Side-chain edits in a minibinder for Devosia ureidoglycolate lyase

A phenylalanine on a strand, with methionine and valine side chains nearby, marked the site examined on ureidoglycolate lyase from an unclassified Devosia. All structures and binding effects described here were inferred by computation, and none was observed experimentally.

Target sequence: MQIEPITQDGLGDLALLLAAPDGQYRDLPQVVAHDDAPGHHGMAILCPQKIAEGPIQISTLERHPHSAQTFFAVSKTRWLVCLMPSQADGAPDIGEARCFVAGIGDAVCIHTNVWHAGLTVLDADARIAMMMWRSQSGEDGVVHTLETPLSFRL

Starting minibinder, 70 residues: DDDDDVTLIIFNKPLPDGSTRLVIIVKIDDGDELTYIIFVIDEDGDVEIYNITADDEEEAEEIFREKGII

A model of the two together, with the target as the first chain:
């Protein structure tokens, strides 16, 4: 499967793409949606290691039933967003999986309950900000492990 | 409040020397005060991070101007 340049049209209803306009200060509200579960807004700077050369293999998917999750790079790096809708029974719809490459100046808000892969970066010394609601109960992660990995190529 | 309001503000700021900064602001409104976490990223990839609290947007804007963020 082919990795695509990130676009709002490609993301569809699964995520919101936020891109910087030149020289203009504007509000882009609702990038952290959540339900009524007790918790707090959290932010972290993640420093993932560059992925190994070759095809991108994805075996673990997750979704956050109570929170949207927003990522943006705070270093010049290429990073990946791999996501898919749910089937009627809630399992990931792997036949509809897509993977996009984003860069600096792209912020991506993955909507509540959307299946996605863990953060993957293509360049060394990556720093990625992540924002989401942190549930007090800690029960905001559902994990699915694939028997056969998804494979994507640049 | 029922929910804190979180707003993401992202823009490019051109500088007089022709270079551009990427400015990313996380605004958190908890009902009592405003908190801003601000990332300023230059073309070389150097990052400055600010953590600013203010009672209202007017006070915050004064601080942004004092620090050269806007």

Each trial edited the best binder so far, called the incumbent, and was compared with it.

Trial 1 made F39->H in the third strand of the starting design, which had no reliable pose from which to read contacts. The variant underperformed in silico and was dropped. It could not be placed reliably either, so no contact explained the cost of the smaller, more polar ring.

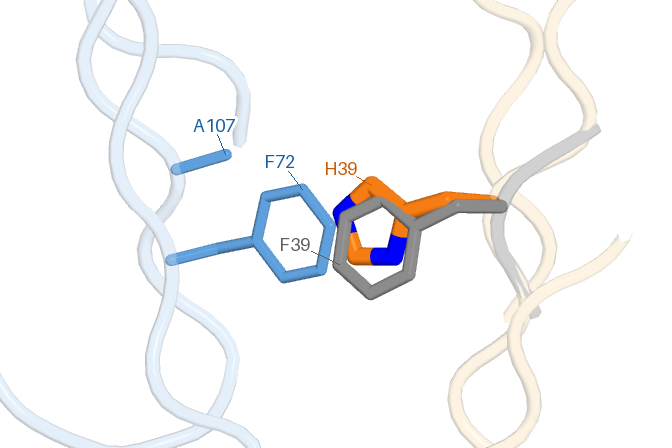
F39->H near target F72 and A107, with the old binder laid onto the new pose, the old side chain gray, the new one orange and target residues blue. Only one of the repeated predictions is pictured each time, with dashes for its possible hydrogen bonds; only those that persist from model to model count as bonds in the text.

Trial 2 made I10->K in the first strand, again with no defined contacts beforehand. Predicted affinity was far higher, and the variant became the incumbent. The binder now adopted a definite pose, with K10 hydrogen bonding to the backbone of target L18 and G105 and lying against L18, A19 and A20. Lysine carries a hydrogen-bond donor at the end of a long aliphatic stem, and probably tied these target loops to the binder as isoleucine could not.

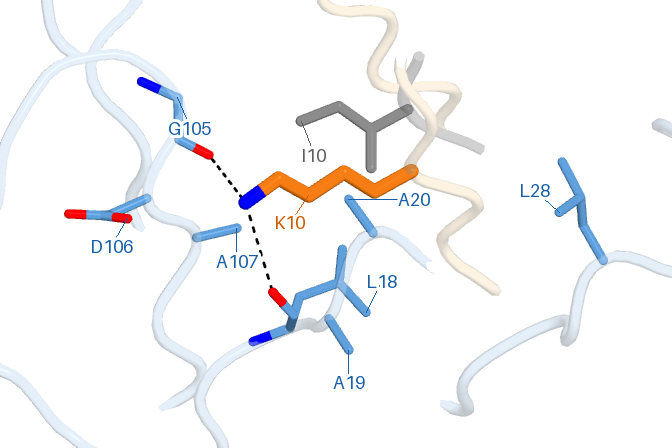
I10->K among target L18, A19, A20 and G105.

Trial 3 combined D4->S/E61->Q. Binder loop residue D4 had hydrogen bonded to target G39 and H41 and touched W133, while helix residue E61 lay against target Y25 and formed a salt bridge with R26. The pair was predicted to impair binding severely and was discarded. S4 only grazed H41, and Q61 kept Y25 but lost R26. Either loss of polar contacts could have been responsible.

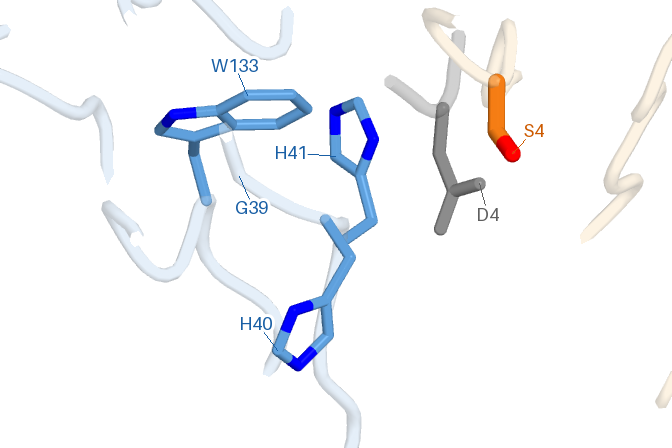
D4->S beside target G39, H40, H41 and W133.

Trial 4 introduced L22->M/I49->E. In the binder's second strand, L22 had rested on target G105; I49, in the fourth, had no persistent partner. The variant outperformed the incumbent in silico, and both edits were carried forward. M22 stayed on G105, E49 formed a salt bridge with target R127, and binder V26 gained target F72, although some contacts near the binder's N terminus disappeared. The charge pair was a plausible contributor, but neither edit was tested alone.

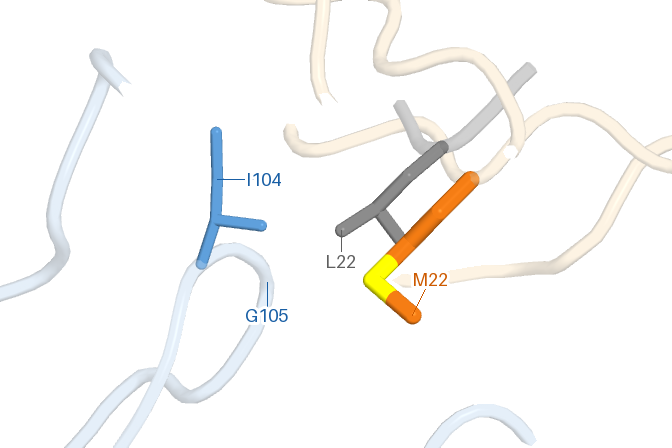
L22->M next to target I104 and G105.

Trial 5 tested I24->Y, at a second-strand position that contacted target F72 and G105. Predicted affinity was essentially unchanged, and I24 stayed. The tyrosine kept F72 and exchanged G105 for A107, while binder T7, L8 and K10 lost interactions with target Q30, T70 and A19, respectively. The larger ring seemed to fit without net benefit.

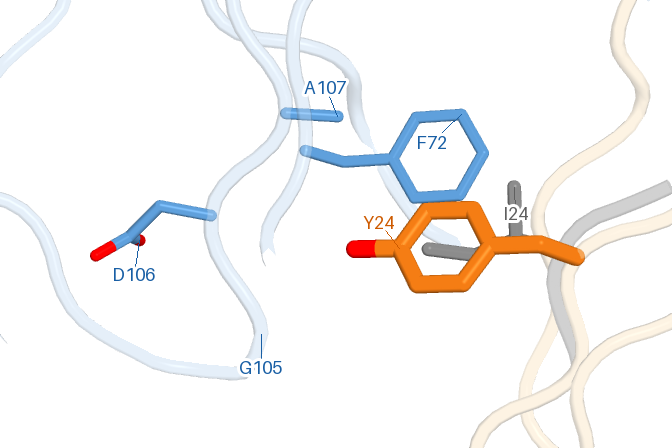
I24->Y with target F72, G105, D106 and A107.

Trial 6 made V26->M in the second strand, where valine sat against target M43, F72 and M131. By the model, the variant was far less likely to bind, and it was set aside. The binder took a different pose, with M26 touching target H41 and M131. Because both side chains are hydrophobic, shape was the likelier cause: the longer methionine may not have fitted where valine did.

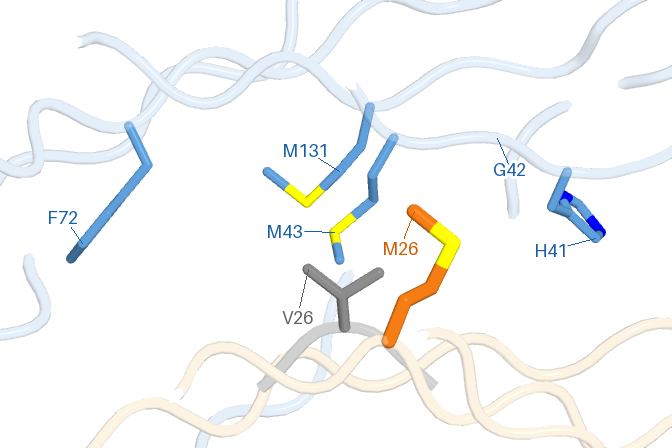
V26->M among target H41, M43, F72 and M131.

Trial 7 made D5->E in the first strand, where aspartate only brushed target H41. The variant performed comparably in silico and was not adopted. E5 found no lasting partner, suggesting that the length of this peripheral acid mattered little.

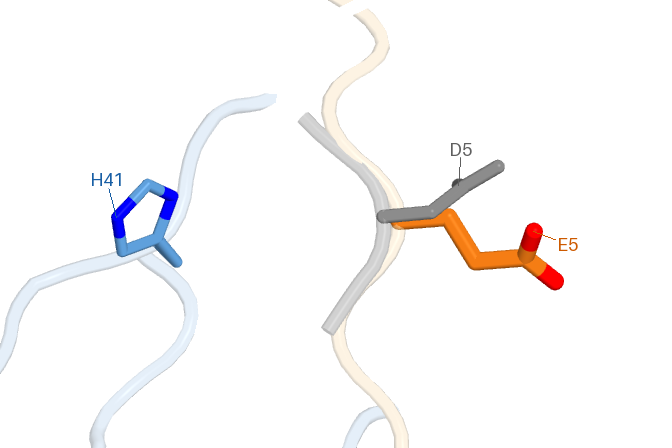
D5->E near target H41.

Trial 8 paired F39->Y/G45->E. Binder F39 now lay against target M43, F72 and V74, and G45, in the fourth strand, skimmed target K76 and I104. The edits were predicted to improve binding, and both entered the incumbent. Y39 kept the same hydrophobic partners, while E45 settled against K76 and I104. Adding a side chain at position 45 may have helped, although no salt bridge to K76 appeared and the tyrosine's share could not be separated.

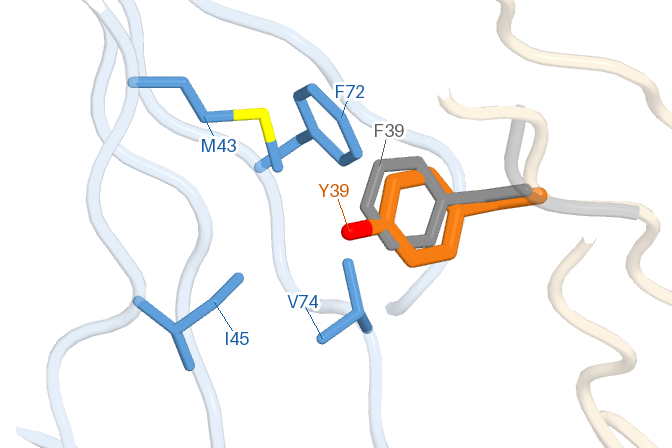
F39->Y with target M43, I45, F72 and V74.

Trial 9 combined D2->Y/E57->Q. Binder D2, in the N-terminal loop, and E57, in the helix, had made only glancing contact with target G39 and Q30, respectively. Predicted affinity was far lower, and the incumbent stood. Y2 grazed target D36 and A37, Q57 had no stable partner, and the pose shifted, separating binder T7, K10 and I24 from their packing on target V31, L18 and G105. The faint original contacts did not explain so large an effect.

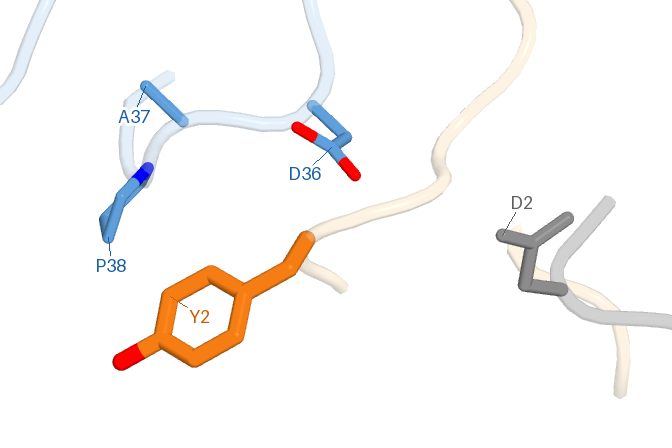
D2->Y near target D36, A37 and P38, with the old binder laid onto the new pose.

Trial 10 tested D5->E/V26->L. In this incumbent D5 lightly touched target H34, and V26 still sat against target M43, F72 and M131. The variant underperformed by a wide margin in silico and was dropped. E5 made no lasting contact, L26 met target V32 and M131, and the binder shifted, losing packing at V6 and T7. Since D5->E had been neutral in an earlier incumbent, leucine was the likelier cause; like methionine, it may have been too large here.

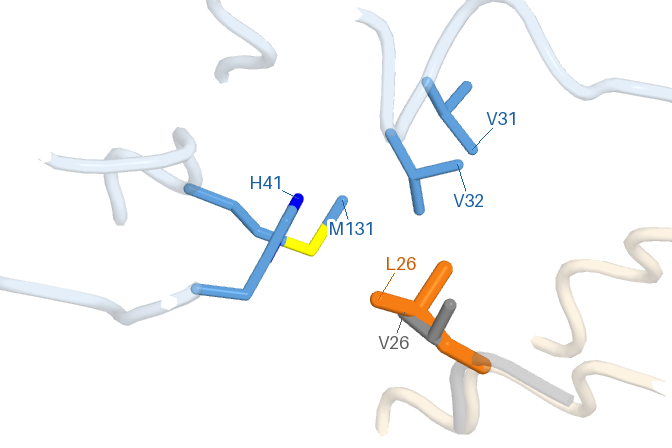
V26->L with target V31, V32, H41 and M131, the old binder overlaid on the new pose.

Trial 11 introduced V6->P/Y39->N. First-strand V6 had made backbone hydrogen bonds to target A33 and H34 and nestled among A33, H41, G42 and M131, while Y39 covered target M43, F72 and V74. Binding became far less likely, by the model, and neither edit was kept. No dependable pose remained. Proline lacks the amide hydrogen used in strand pairing, and asparagine offers little hydrophobic surface, so either could have undone the interface.

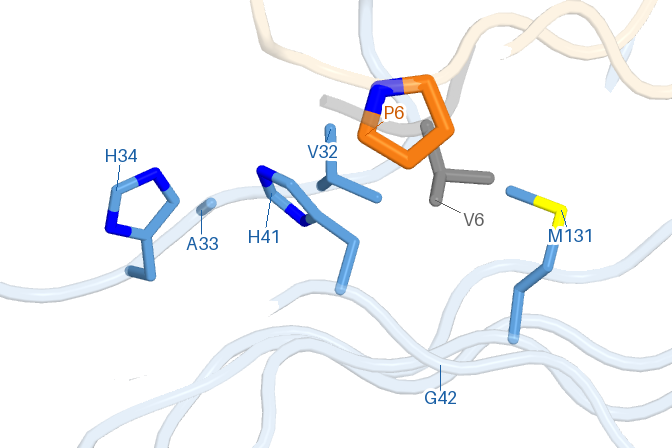
V6->P with target A33, H34, H41, G42 and M131.

Trial 12 made D4->L/V6->M. Binder D4 had a backbone hydrogen bond to target H41, and V6 was paired with target A33 amid the neighbors just described. Predicted binding was about the same, so the incumbent remained. L4 merely brushed target H41 and W133, whereas M6 made a backbone hydrogen bond to H41 and contacted H41, G42 and M43. These interactions may have offset the loss of the A33 pairing and of binder T7's contact with target V31.

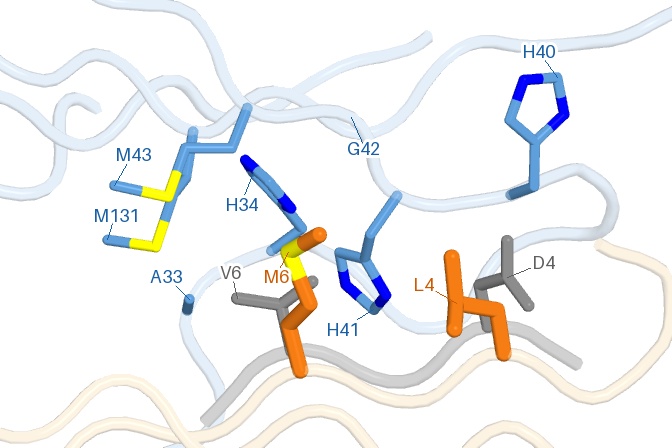
D4->L/V6->M among target A33, H34, H41, G42 and M43.

Trial 13 tested L8->I in the first strand. The leucine had paired through its backbone with target V31 and reached L18, A33, T70, F72 and M131 with its side chain. Predicted affinity was lower, and L8 was retained. Isoleucine preserved the pairing but lost A33 and F72, and binder I25 parted from target Y25. Branching closer to the backbone probably filled this pocket less well, despite the equal size.

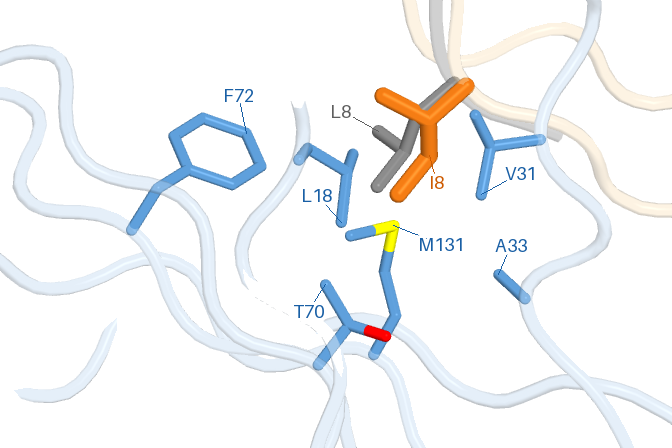
L8->I among target L18, V31, A33, T70, F72 and M131.

Trial 14 combined Y39->E/F64->K, replacing the binder ring on target M43, F72 and V74 and a helix ring on target Y25. The pair was predicted to impair binding greatly and was rejected. The binder could no longer be placed with confidence. Both edits put charges where aromatic packing had been, which presumably made those surfaces costly to bury, but their separate effects were unknown.

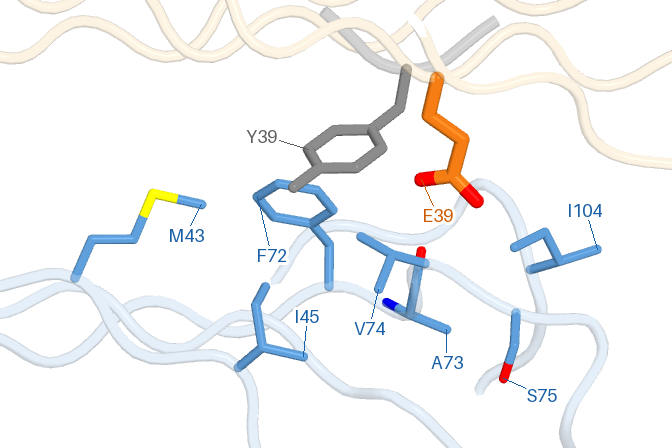
Y39->E with target M43, I45, F72, V74 and I104.

Trial 15 made K10->N/D44->N. Binder K10 had hydrogen bonded to the backbone of target L18 and G105 and lain against L18 and A20; loop residue D44 scarcely reached target K76. The variant underperformed heavily in silico and was discarded. N10 retained only A20, N44 had no steady partner, and binder T7, I24 and V47 lost target V31, G105 and I104, respectively. Asparagine was probably too short to replace lysine, consistent with trial 2, although D44->N may have contributed.

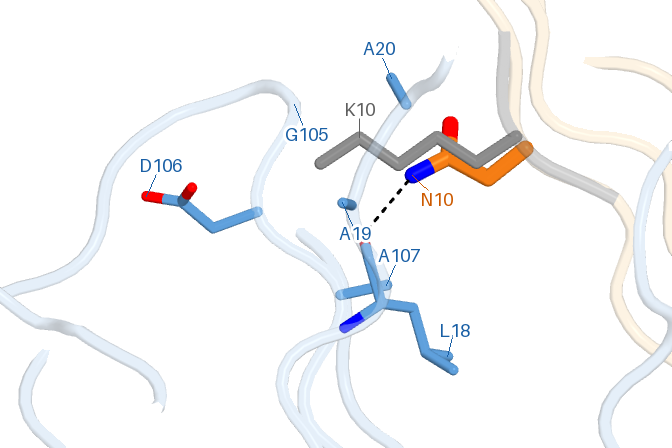
K10->N beside target L18, A19, A20 and G105.

Trial 16 made F11->Y in the first strand, where the ring rested on target Y25 and L28. Predicted affinity was much lower, and F11 stayed. Y11 left L28 and lay against target G23, Q24 and Y25. New hydrogen bonds formed elsewhere to target D22 and K76, but binder I37 lost its packing against target M43, as did E45 against K76 and I104. The hydroxyl may have repositioned the ring at the expense of hydrophobic contact.

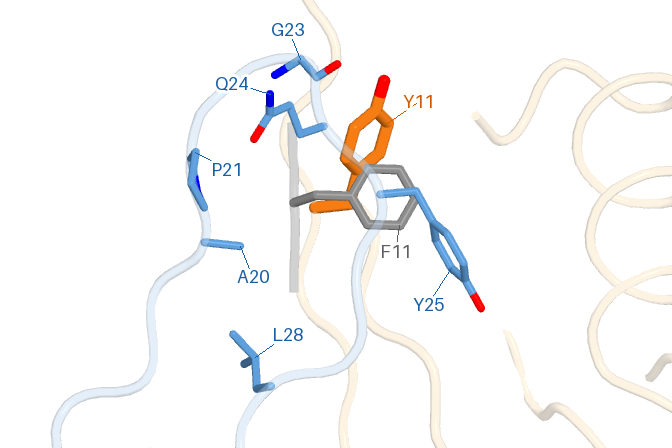
F11->Y with target G23, Q24, Y25 and L28.

The best design overall came from trial 8 and carried I10->K/L22->M/F39->Y/G45->E/I49->E. Its predicted affinity was far higher than that of the start, and its interface was modelled with confidence.

Final sequence: DDDDDVTLIKFNKPLPDGSTRMVIIVKIDDGDELTYIIYVIDEDEDVEEYNITADDEEEAEEIFREKGII

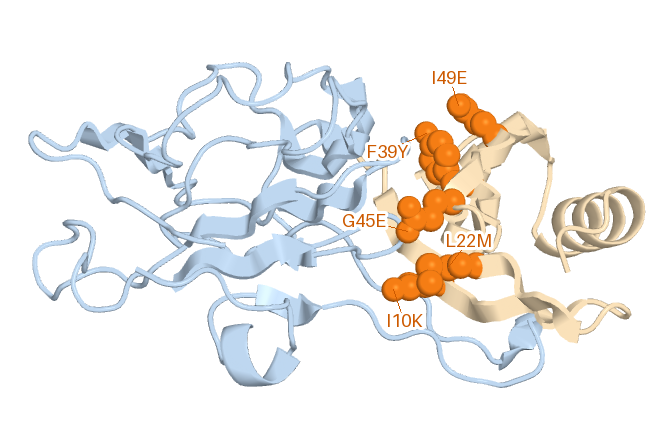
The final complex, with the target pale blue, the binder pale orange and side chains that differ from the start as orange spheres.

The predictions favored a binder whose first strand paired with target V31 and A33 through positions 8 and 6, with a long hydrogen-bond donor, K10, reaching the backbone of target L18 and G105. That lysine was the only edit to improve predicted binding on its own. Around target M43, F72 and M131, they favored closely fitted hydrophobic groups: leucine at binder position 8, compact valine at 26, and phenylalanine or tyrosine at 39. Position 24 tolerated tyrosine, and position 6 tolerated methionine alongside D4->L. Binder F11 and F64 met target Y25, with E61 supplying an acid for R26. M22, E45 and E49 came from favorable pairs of edits but were never isolated, and the E49 salt bridge was not among the final contacts.

The predictions disfavored larger side chains at binder position 26, isoleucine at 8, tyrosine at 11 and histidine at 39. On the less direct evidence of paired edits, they also argued against proline at 6, a short side chain at 10, asparagine or glutamate at 39, loss of the charge at 61 and lysine at 64.